Student: What is the target, and where is its site?

Tutor: It is BioV, a pimelyl-ACP methyl ester esterase from an unclassified Helicobacter. The site spans a strand near its C-terminus and nearby helices and loops. Every structure and binding effect we discuss is predicted by computation, not measured.

Student: Here is the target sequence: MHFSGFCFQGEEDLFSRFSHKSTYDVSGFSYGAQKACEEVVNRLNKSHRVHKLILYSPAFFQDKTEAYKRLQLSLFKKNKETYMQNFLKQIGINEENKRYFKEGNFNDLEDLLSYNWDADKLEFIVKKGVCIEVFLGECDEIIDAEIAKDFFASVAIVYFIRGANHCLINDTYHKNKKLNL

And here is the starting nanobody, numbered sequentially along its chain: QVQLVESGGGLVQAGGSLRLSCAASGRTSSIITVGWFRQAPGKEREFVAAIRMGDDGTYYADSVKGRFTISRDNAKNTVYLQMNSLKPEDTAVYYCAADVATVKGPNQPEIDRYWGQGTQVTVSS

Co-folded model of the target and the binder:
């Protein structure tokens, strides 16, 4: 089962190369990572089997101020078209992934900005035998990937992908760094 | 440190076949995934296929499913891309890429990507 990101639908195939997924695995991208976490908790409370929880660039905004969150909501309400154009550029929309685009709504944006990742909830998931995998892009312009990495590292295997954006894409030309130069 | 060398590109008629090779050297035991990407003139680089080390997982872009096959030969540290039923739209420079994991702390693998120089594939109509 996969939960789609804000303004996305059907995008799972973009991420399938990052983690092997079986029938007992739950995944989510961005906003969908929050939903995937809540789904896993619900399944575990019903004594259903879950093997992995897979989080692709989880929407993580608890490091942001309330002023930041209010500004995002205000900009979305004031000019949705411009807000969406900037959002799509910042997540790394390209020719491959634009076909998964779905118009977002205010309630989803409000929900994703206000969601709080709870370390105790994640520890409950792990104690039930679920493996948590997190994939983060170093150059993510939507979330602070370093702060998210530090938060998830106590409960998950955190794959930090150098040069990658919010969509976990690093396919643009990237000059290989030379050692000590 | 990982170095990648592509080979097998060339000119081929539409409907024809080519096999690309990606030979890896250096710290190859740290490679977790090898992928093929392509870039046509004036377009962004795009994903073609990938193979994950250790679990035999293969992944393809929709545009190449059923026509292209990725495989590996661990004894030679080489990954192959068999390209069948080639179309003029497949014309591009094909790049091999390797995702390399480095452990920076407990449960914190850091993934760095290394690129080959590319090999030209031209499909004439």
């Amino acid at each position: 089962m996969h939960f789609s990101g804000f303004c996305f639908q059907g995008e799972e195939d973009l991420f399938s190369r990052f983690s092997h997924k079986s029938t007992y695995d739950v995944s989510g991208f961005s906003y969908g990572a929050q939903k995937a976490c809540e789904e896993v908790v619900n399944r575990l409370n019903k004594s259903h089997r879950v093997h992995k929880l897979i989080l692709y660039s989880p929407a993580f905004f608890q490091d942001k101020t309330e002023a930041y969150k209010r500004l995002q909501l205000s900009l979305f309400k004031k000019n949705k078209e411009t807000y969406m154009q900037n959002f799509l550029k910042q997540i790394g929309i390209n020719e491959e992934n634009k076909r998964y685009f779905k118009e977002g709504n205010f309630n989803d944006l409000e929900d994703l900005l206000s969601y709080n990742w709870d370390a105790d909830k994640l520890e409950f998931i792990v104690k039930k035998g679920v493996c948590i995998e997190v994939f983060l892009g170093e150059c993510d312009e939507i979330i602070d990937a370093e702060i998210a990495k530090d938060f998830f590292a106590s409960v998950a295997i955190v794959y930090f992908i150098r040069g990658a954006n919010h969509c976990l894409i690093n396919d643009t030309y990237h000059k290989n760094k030379k050692l000590n130069l | 440190q990982v170095q990648l060398v592509e080979s097998g590109g060339g000119l081929v008629q539409a409907g024809g076949s080519l096999r690309l090779s990606c030979a890896a050297s250096g710290r190859t035991s740290s490679i977790i995934t090898v992928g093929w990407f392509r870039q046509a003139p004036g377009k962004e680089r795009e994903f073609v296929a990938a193979i994950r080390m250790g679990d035999d997982g293969t992944y393809y872009a929709d545009s190449v499913k059923g026509r292209f096959t990725i495989s590996r030969d661990n004894a030679k540290n080489t990954v192959y891309l068999q390209m069948n039923s080639l179309k003029p739209e497949d014309t591009a420079v094909y790049y091999c890429a390797a995702d390399v994991a480095t452990v920076k702390g407990p449960n914190q693998p850091e993934i760095d990507r290394y690129w080959g120089q590319g090999t030209q594939v031209t499909v004439s109509s």

How do they meet?

Tutor: In the model, the binder's CDR3 pairs backbone to backbone with the target's strand, from Val158 to Arg162, while CDR2 lies against target residues Ser16 to His20. We compare each variant with the template, the best design so far, which begins as this nanobody.

Student: In which direction does glutamine in place of Ile111 push predicted binding?

Tutor: Sharply downward. Ile111, in CDR3, rests against the target's Tyr159 and Ile161 and makes backbone hydrogen bonds with Phe160 and Arg162. With glutamine, no reliable pose emerges. A polar amide probably suits those hydrophobic neighbours poorly.

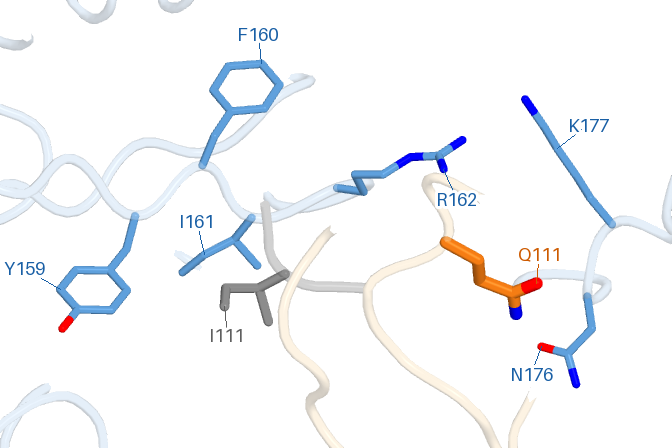
Glutamine in place of Ile111, overlaid on the earlier pose near Tyr159 and Ile161, with the old side chain gray, the new one orange and target residues blue. In every panel, a dashed line is a polar contact in that particular model; the text counts only contacts that most of the models share.

Student: I can only afford changes predicted to improve binding. Does serine in place of Arg52 qualify?

Tutor: It doesn't; predicted binding falls steeply. Arg52, in CDR2, hydrogen-bonds to the backbone of the target's Phe18 and touches Ser19 and His20. The serine variant has no dependable placement, perhaps because serine cannot reach that far.

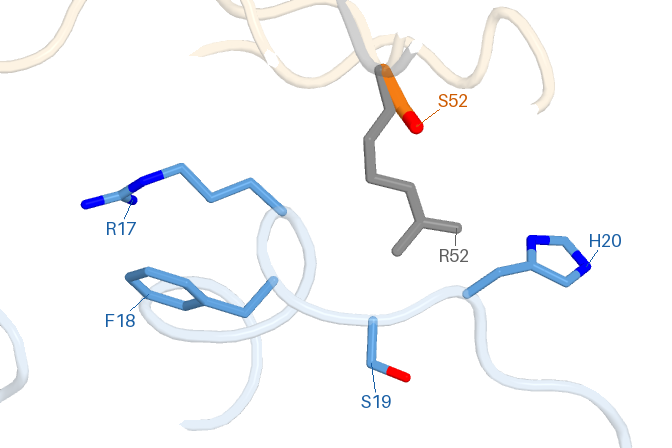
Serine in place of Arg52, overlaid on the earlier pose near target residues Arg17 to His20.

Student: Do tyrosine in place of Ile111, valine in place of Arg113 and leucine in place of Tyr114 together bring stronger binding than the template's?

Tutor: No, predicted binding weakens greatly, and the pose is uncertain. Within CDR3, tyrosine may crowd the space Ile111 fills, and valine cannot reproduce Arg113's hydrogen bond to the target's Asn170 or salt bridge to Asp171. Tyr114 has no steady contact to lose. We cannot single out a culprit.

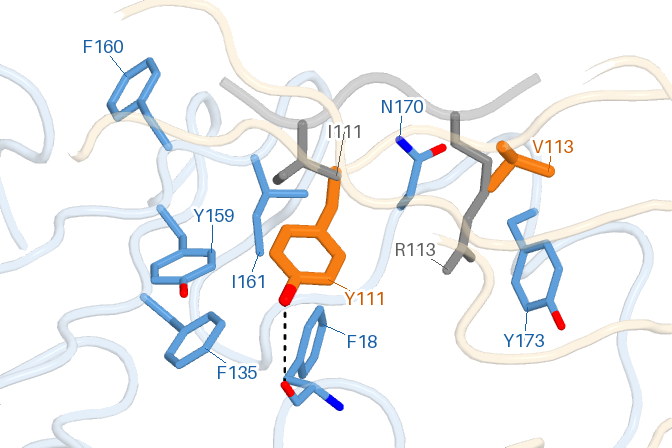
Tyrosine in place of Ile111 and valine in place of Arg113, with target residues including Tyr159, Ile161 and Asn170.

Student: How would you tag asparagine in place of Arg52: better, worse or tie?

Tutor: Much worse, by prediction, with no trustworthy pose. Asparagine can donate hydrogen bonds, but it is shorter than arginine and uncharged, so polarity alone seems insufficient to engage the target's backbone at Phe18.

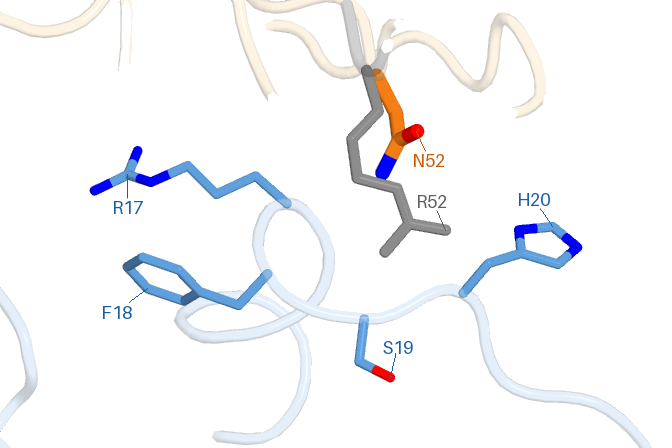
Asparagine in place of Arg52, beside target residues Arg17 to His20.

Student: With phenylalanine in place of Ser29, tyrosine in place of Arg52 and lysine in place of Gly105, does the binder hold on as well as before?

Tutor: No, it is predicted to hold on far less well, and its placement is unresolved. Neither Ser29 in CDR1 nor Gly105 in CDR3 steadily touches the target. Losing Arg52 is the likeliest cause, given the single changes there, though this variant doesn't isolate it.

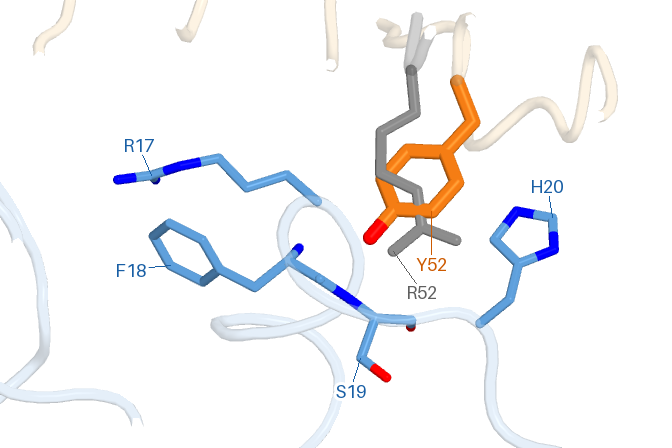
Tyrosine in place of Arg52, beside target residues Arg17 to His20.

Student: Which way does asparagine in place of Arg113 move binding?

Tutor: Downward, in the prediction. Asparagine still hydrogen-bonds to the target's Asn170 but loses the salt bridge to Asp171. The pose shifts, and the binder's Phe37 also leaves Asp171. New contacts, including the binder's Tyr59 with His20, apparently don't compensate.

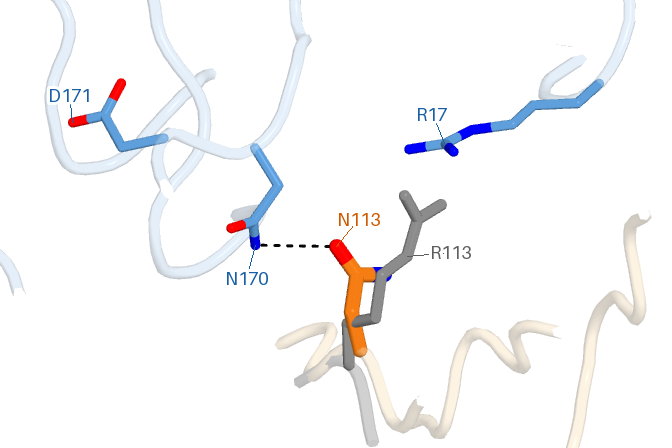
Asparagine in place of Arg113, with the target's Arg17, Asn170 and Asp171.

Student: Does serine in place of Thr33 qualify as an improvement?

Tutor: It qualifies; predicted binding goes up. Thr33, in CDR1, has no steady contact, and serine only grazes the target's Arg17. Elsewhere, the binder's Asp99 gains a salt bridge to Arg17 as its Phe47 loses touch with that residue, and Arg52 gains a hydrogen bond to the target's Ser19 backbone. Removing a methyl group may let these neighbours settle differently. This becomes the template.

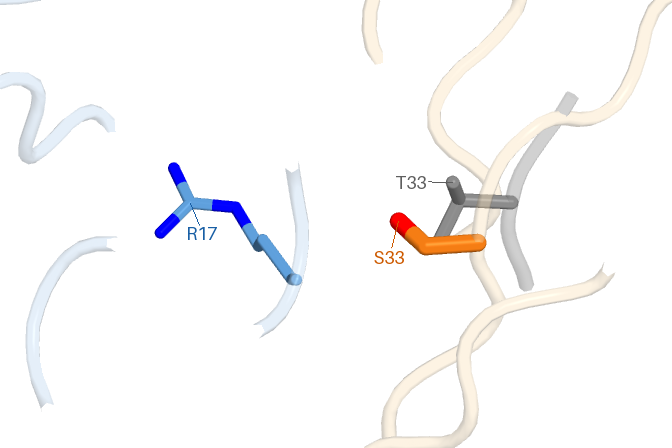
Serine in place of Thr33, near the target's Arg17.

Student: Does glutamate in place of Arg113 strengthen binding?

Tutor: No, predicted binding weakens. Arg113 sits near the target's like-charged Arg17, so an acid might seem attractive. But glutamate only brushes Arg17 and Asn170, the salt bridge to Asp171 disappears, and the binder's Phe37 and Trp115 lose Asp171 too. Pairing with that aspartate seems to matter more than relieving the repulsion.

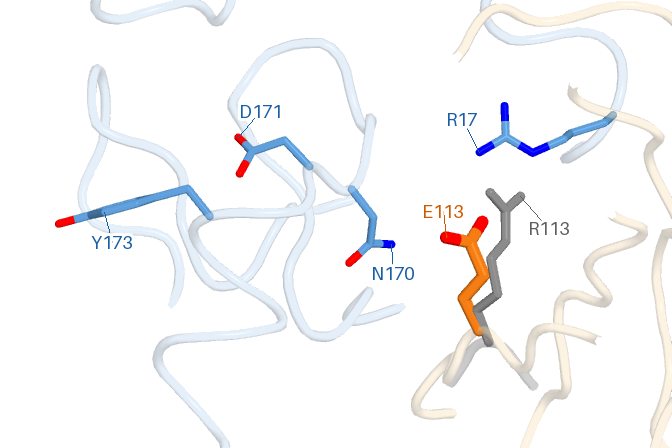
Glutamate in place of Arg113, with the target's Arg17, Asn170, Asp171 and Tyr173.

Student: Is leucine in place of Asp112 better, worse or a tie?

Tutor: Far worse, as modelled. In the template, this CDR3 aspartate forms salt bridges with the target's Arg162 and Lys175. Leucine offers those positive charges no partner, which may be why no convincing pose is found.

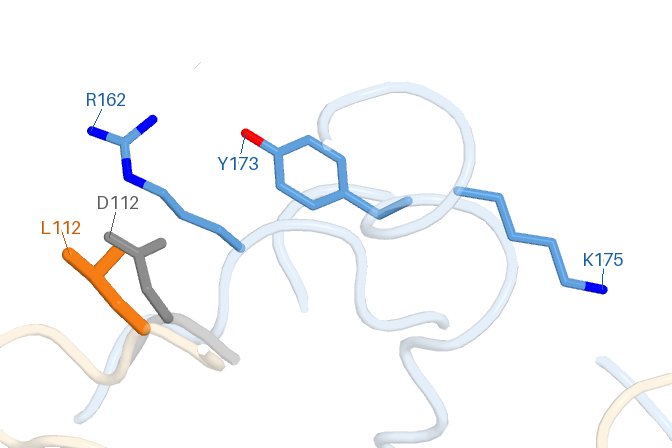
Leucine in place of Asp112, with the target's Arg162, Tyr173 and Lys175.

Student: Does the binder keep its grip with serine in place of Glu110?

Tutor: No, its predicted grip is much weaker, and the pose becomes unreliable. Glu110, also in CDR3, lies against the target's Arg162 and forms a salt bridge with it. Serine lacks both the charge and the reach, and the nearby Asp112 apparently cannot cover the loss.

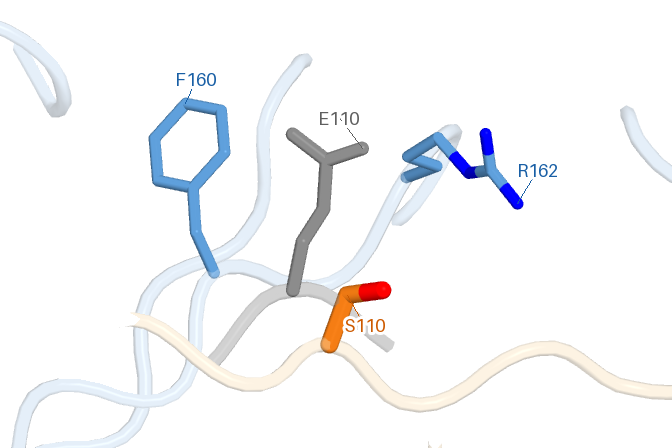
Serine in place of Glu110, with the target's Phe160 and Arg162.

Student: In which direction does phenylalanine in place of Pro109 push predicted binding?

Tutor: Upward. Both residues lie against the target's Ile157 and Tyr159 and pair with the backbone of Phe160, but phenylalanine adds a backbone hydrogen bond with Val158. Proline has no amide hydrogen to donate, so the gain plausibly comes from fuller strand pairing in CDR3. This is the new template.

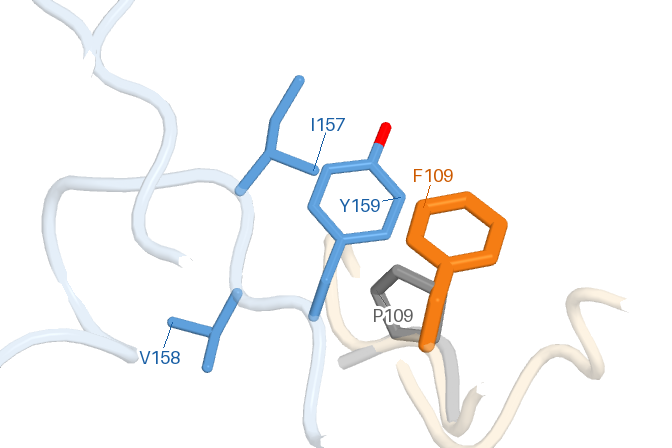
Phenylalanine in place of Pro109, with the target's Ile157, Val158 and Tyr159.

Student: Do isoleucine in place of Phe109, valine in place of Ile111 and glutamate in place of Asp112 make the cut together?

Tutor: They do; predicted binding rises, and all three enter the template. Ile109 keeps phenylalanine's contacts. Val111 loses the target's Phe18 but retains Tyr159 and Ile161. Both are beta-branched, which generally suits strands. Glu112 keeps the salt bridge to Arg162 and trades the one to Lys175 for a hydrogen bond to Tyr173. The binder's Asn107 also gains a hydrogen bond to the Ala153 backbone, while its Asp55 draws back from His20. No single change can take the credit.

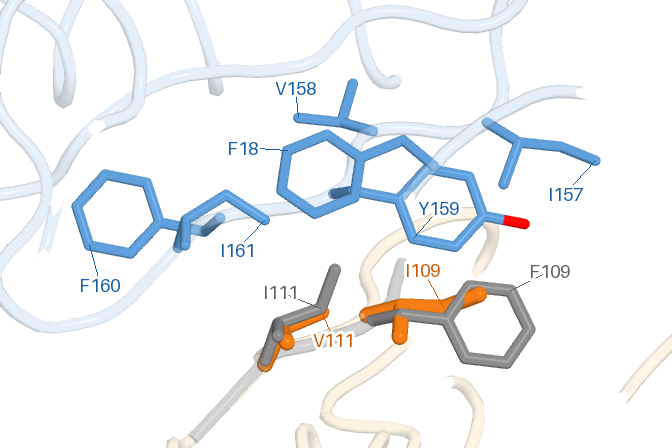
Isoleucine in place of Phe109 and valine in place of Ile111, with the target's Phe18 and Ile157 to Ile161.

Student: Does threonine in place of Asp55 give stronger binding than the template's?

Tutor: No, binding is predicted to weaken. Asp55, in CDR2, only skims the target's His20. Threonine makes fuller contact there, and the binder's Phe47 gains contact with Glu96, so the contacts don't explain the decline.

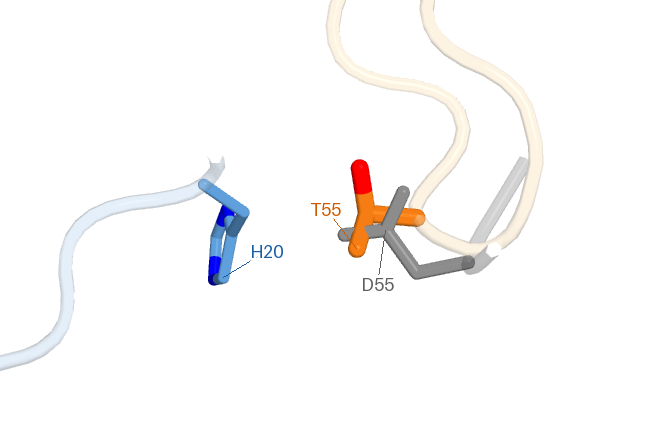
Threonine in place of Asp55, beside the target's His20.

Student: Better, worse or tie for leucine in place of Arg52?

Tutor: Much worse, in the prediction. Arg52 now hydrogen-bonds to the backbone of the target's Ser16 and Ser19 and touches Arg17 and His20. Leucine keeps only the Arg17 contact, and the binder's Arg113 loses its salt bridge to Asp171. Hydrophobic bulk seems a poor substitute for a long hydrogen-bond donor.

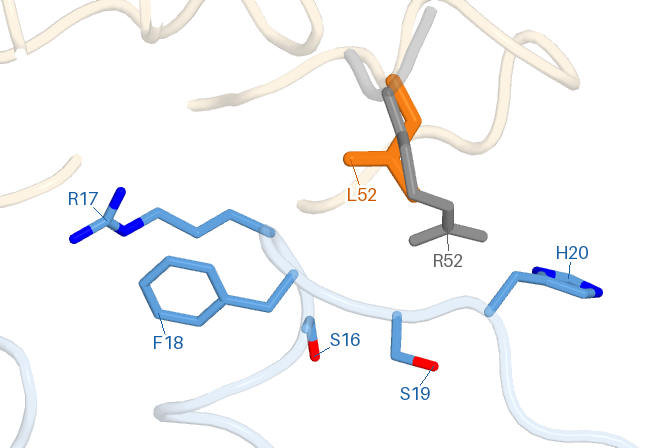
Leucine in place of Arg52, with target residues Ser16 to His20.

Student: Does the binder hold on as well with leucine in place of Asn107?

Tutor: No, it is expected to hold on less well. Leucine preserves this CDR3 position's backbone pairing with the target's Val158 and adds contact with Val155 and Ile157, but loses the hydrogen bond to the Ala153 backbone. That polar link may be worth more than the extra hydrophobic contact.

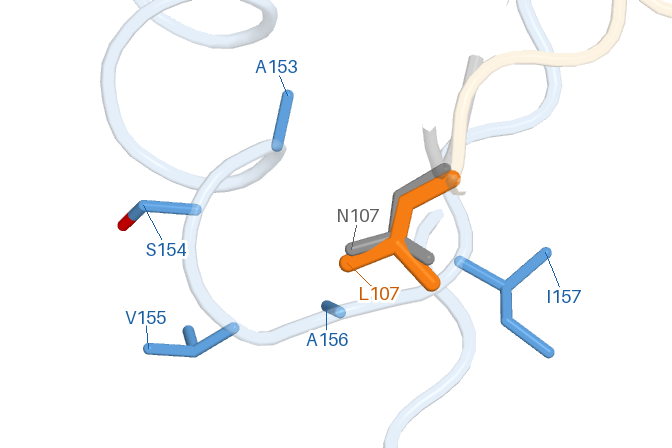
Leucine in place of Asn107, with target residues Ala153 to Ile157.

Student: Where do alanine in place of Ser33, threonine in place of Asn107 and leucine in place of Ile109 take predicted binding?

Tutor: Downward. Ala33 grazes the target's Arg17 as serine does. Thr107 keeps the hydrogen bond to Ala153 but loses Ala156, and Leu109 keeps its backbone pairing but loses Ile157. The salt bridge from the binder's Arg113 to Asp171 also goes. A looser fit may be responsible, but the changes cannot be separated.

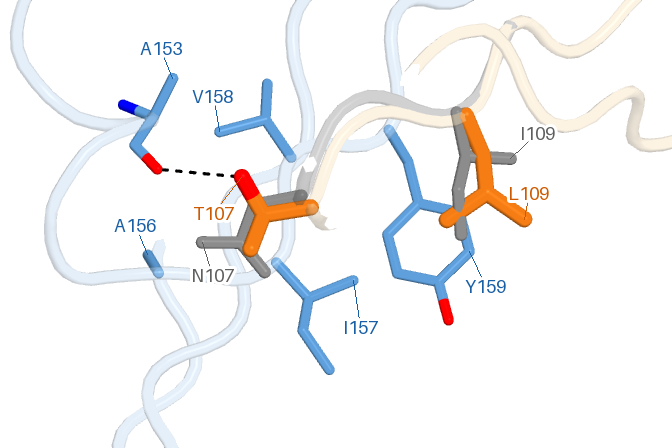
Threonine in place of Asn107 and leucine in place of Ile109, with the target's Ala153 and Ala156 to Tyr159.

Student: Which design comes out best overall?

Tutor: The one with serine in place of Thr33, isoleucine in place of Pro109, valine in place of Ile111 and glutamate in place of Asp112. Its interface is confidently modelled, and its predicted binding is far better than the starting nanobody's. Its sequence is: QVQLVESGGGLVQAGGSLRLSCAASGRTSSIISVGWFRQAPGKEREFVAAIRMGDDGTYYADSVKGRFTISRDNAKNTVYLQMNSLKPEDTAVYYCAADVATVKGPNQIEVERYWGQGTQVTVSS

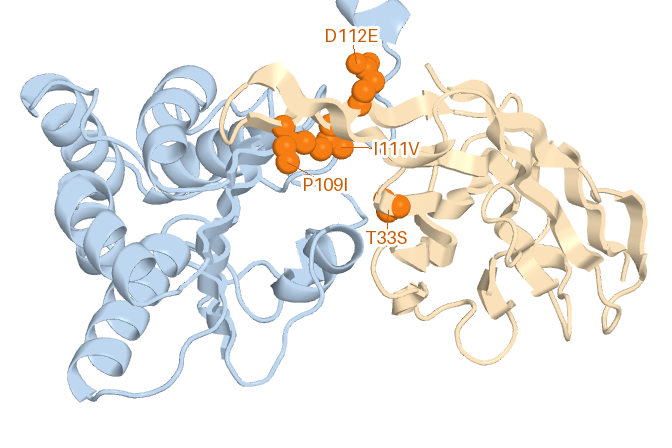
The final complex, with the target pale blue, the binder pale orange and side chains that differ from the start as orange spheres.

Student: So what does this target want from a binder?

Tutor: The predictions favor a CDR3 that pairs with the target's strand, with a hydrophobic residue able to donate a backbone hydrogen bond at binder position 109, and isoleucine or valine at 111. They favor acids at 110 and 112 facing the target's Arg162, arginine at 113 for Asp171, and asparagine at 107 for Ala153. Outside CDR3, they favor Arg52 reaching the target's backbone around Ser16 to Ser19, serine over threonine at 33, and aspartate over threonine at 55.

They argue against proline at 109, glutamine at 111, removing the charges at 110, 112 or 113, and giving up the hydrogen bonds at 52 or 107 for hydrophobic contact.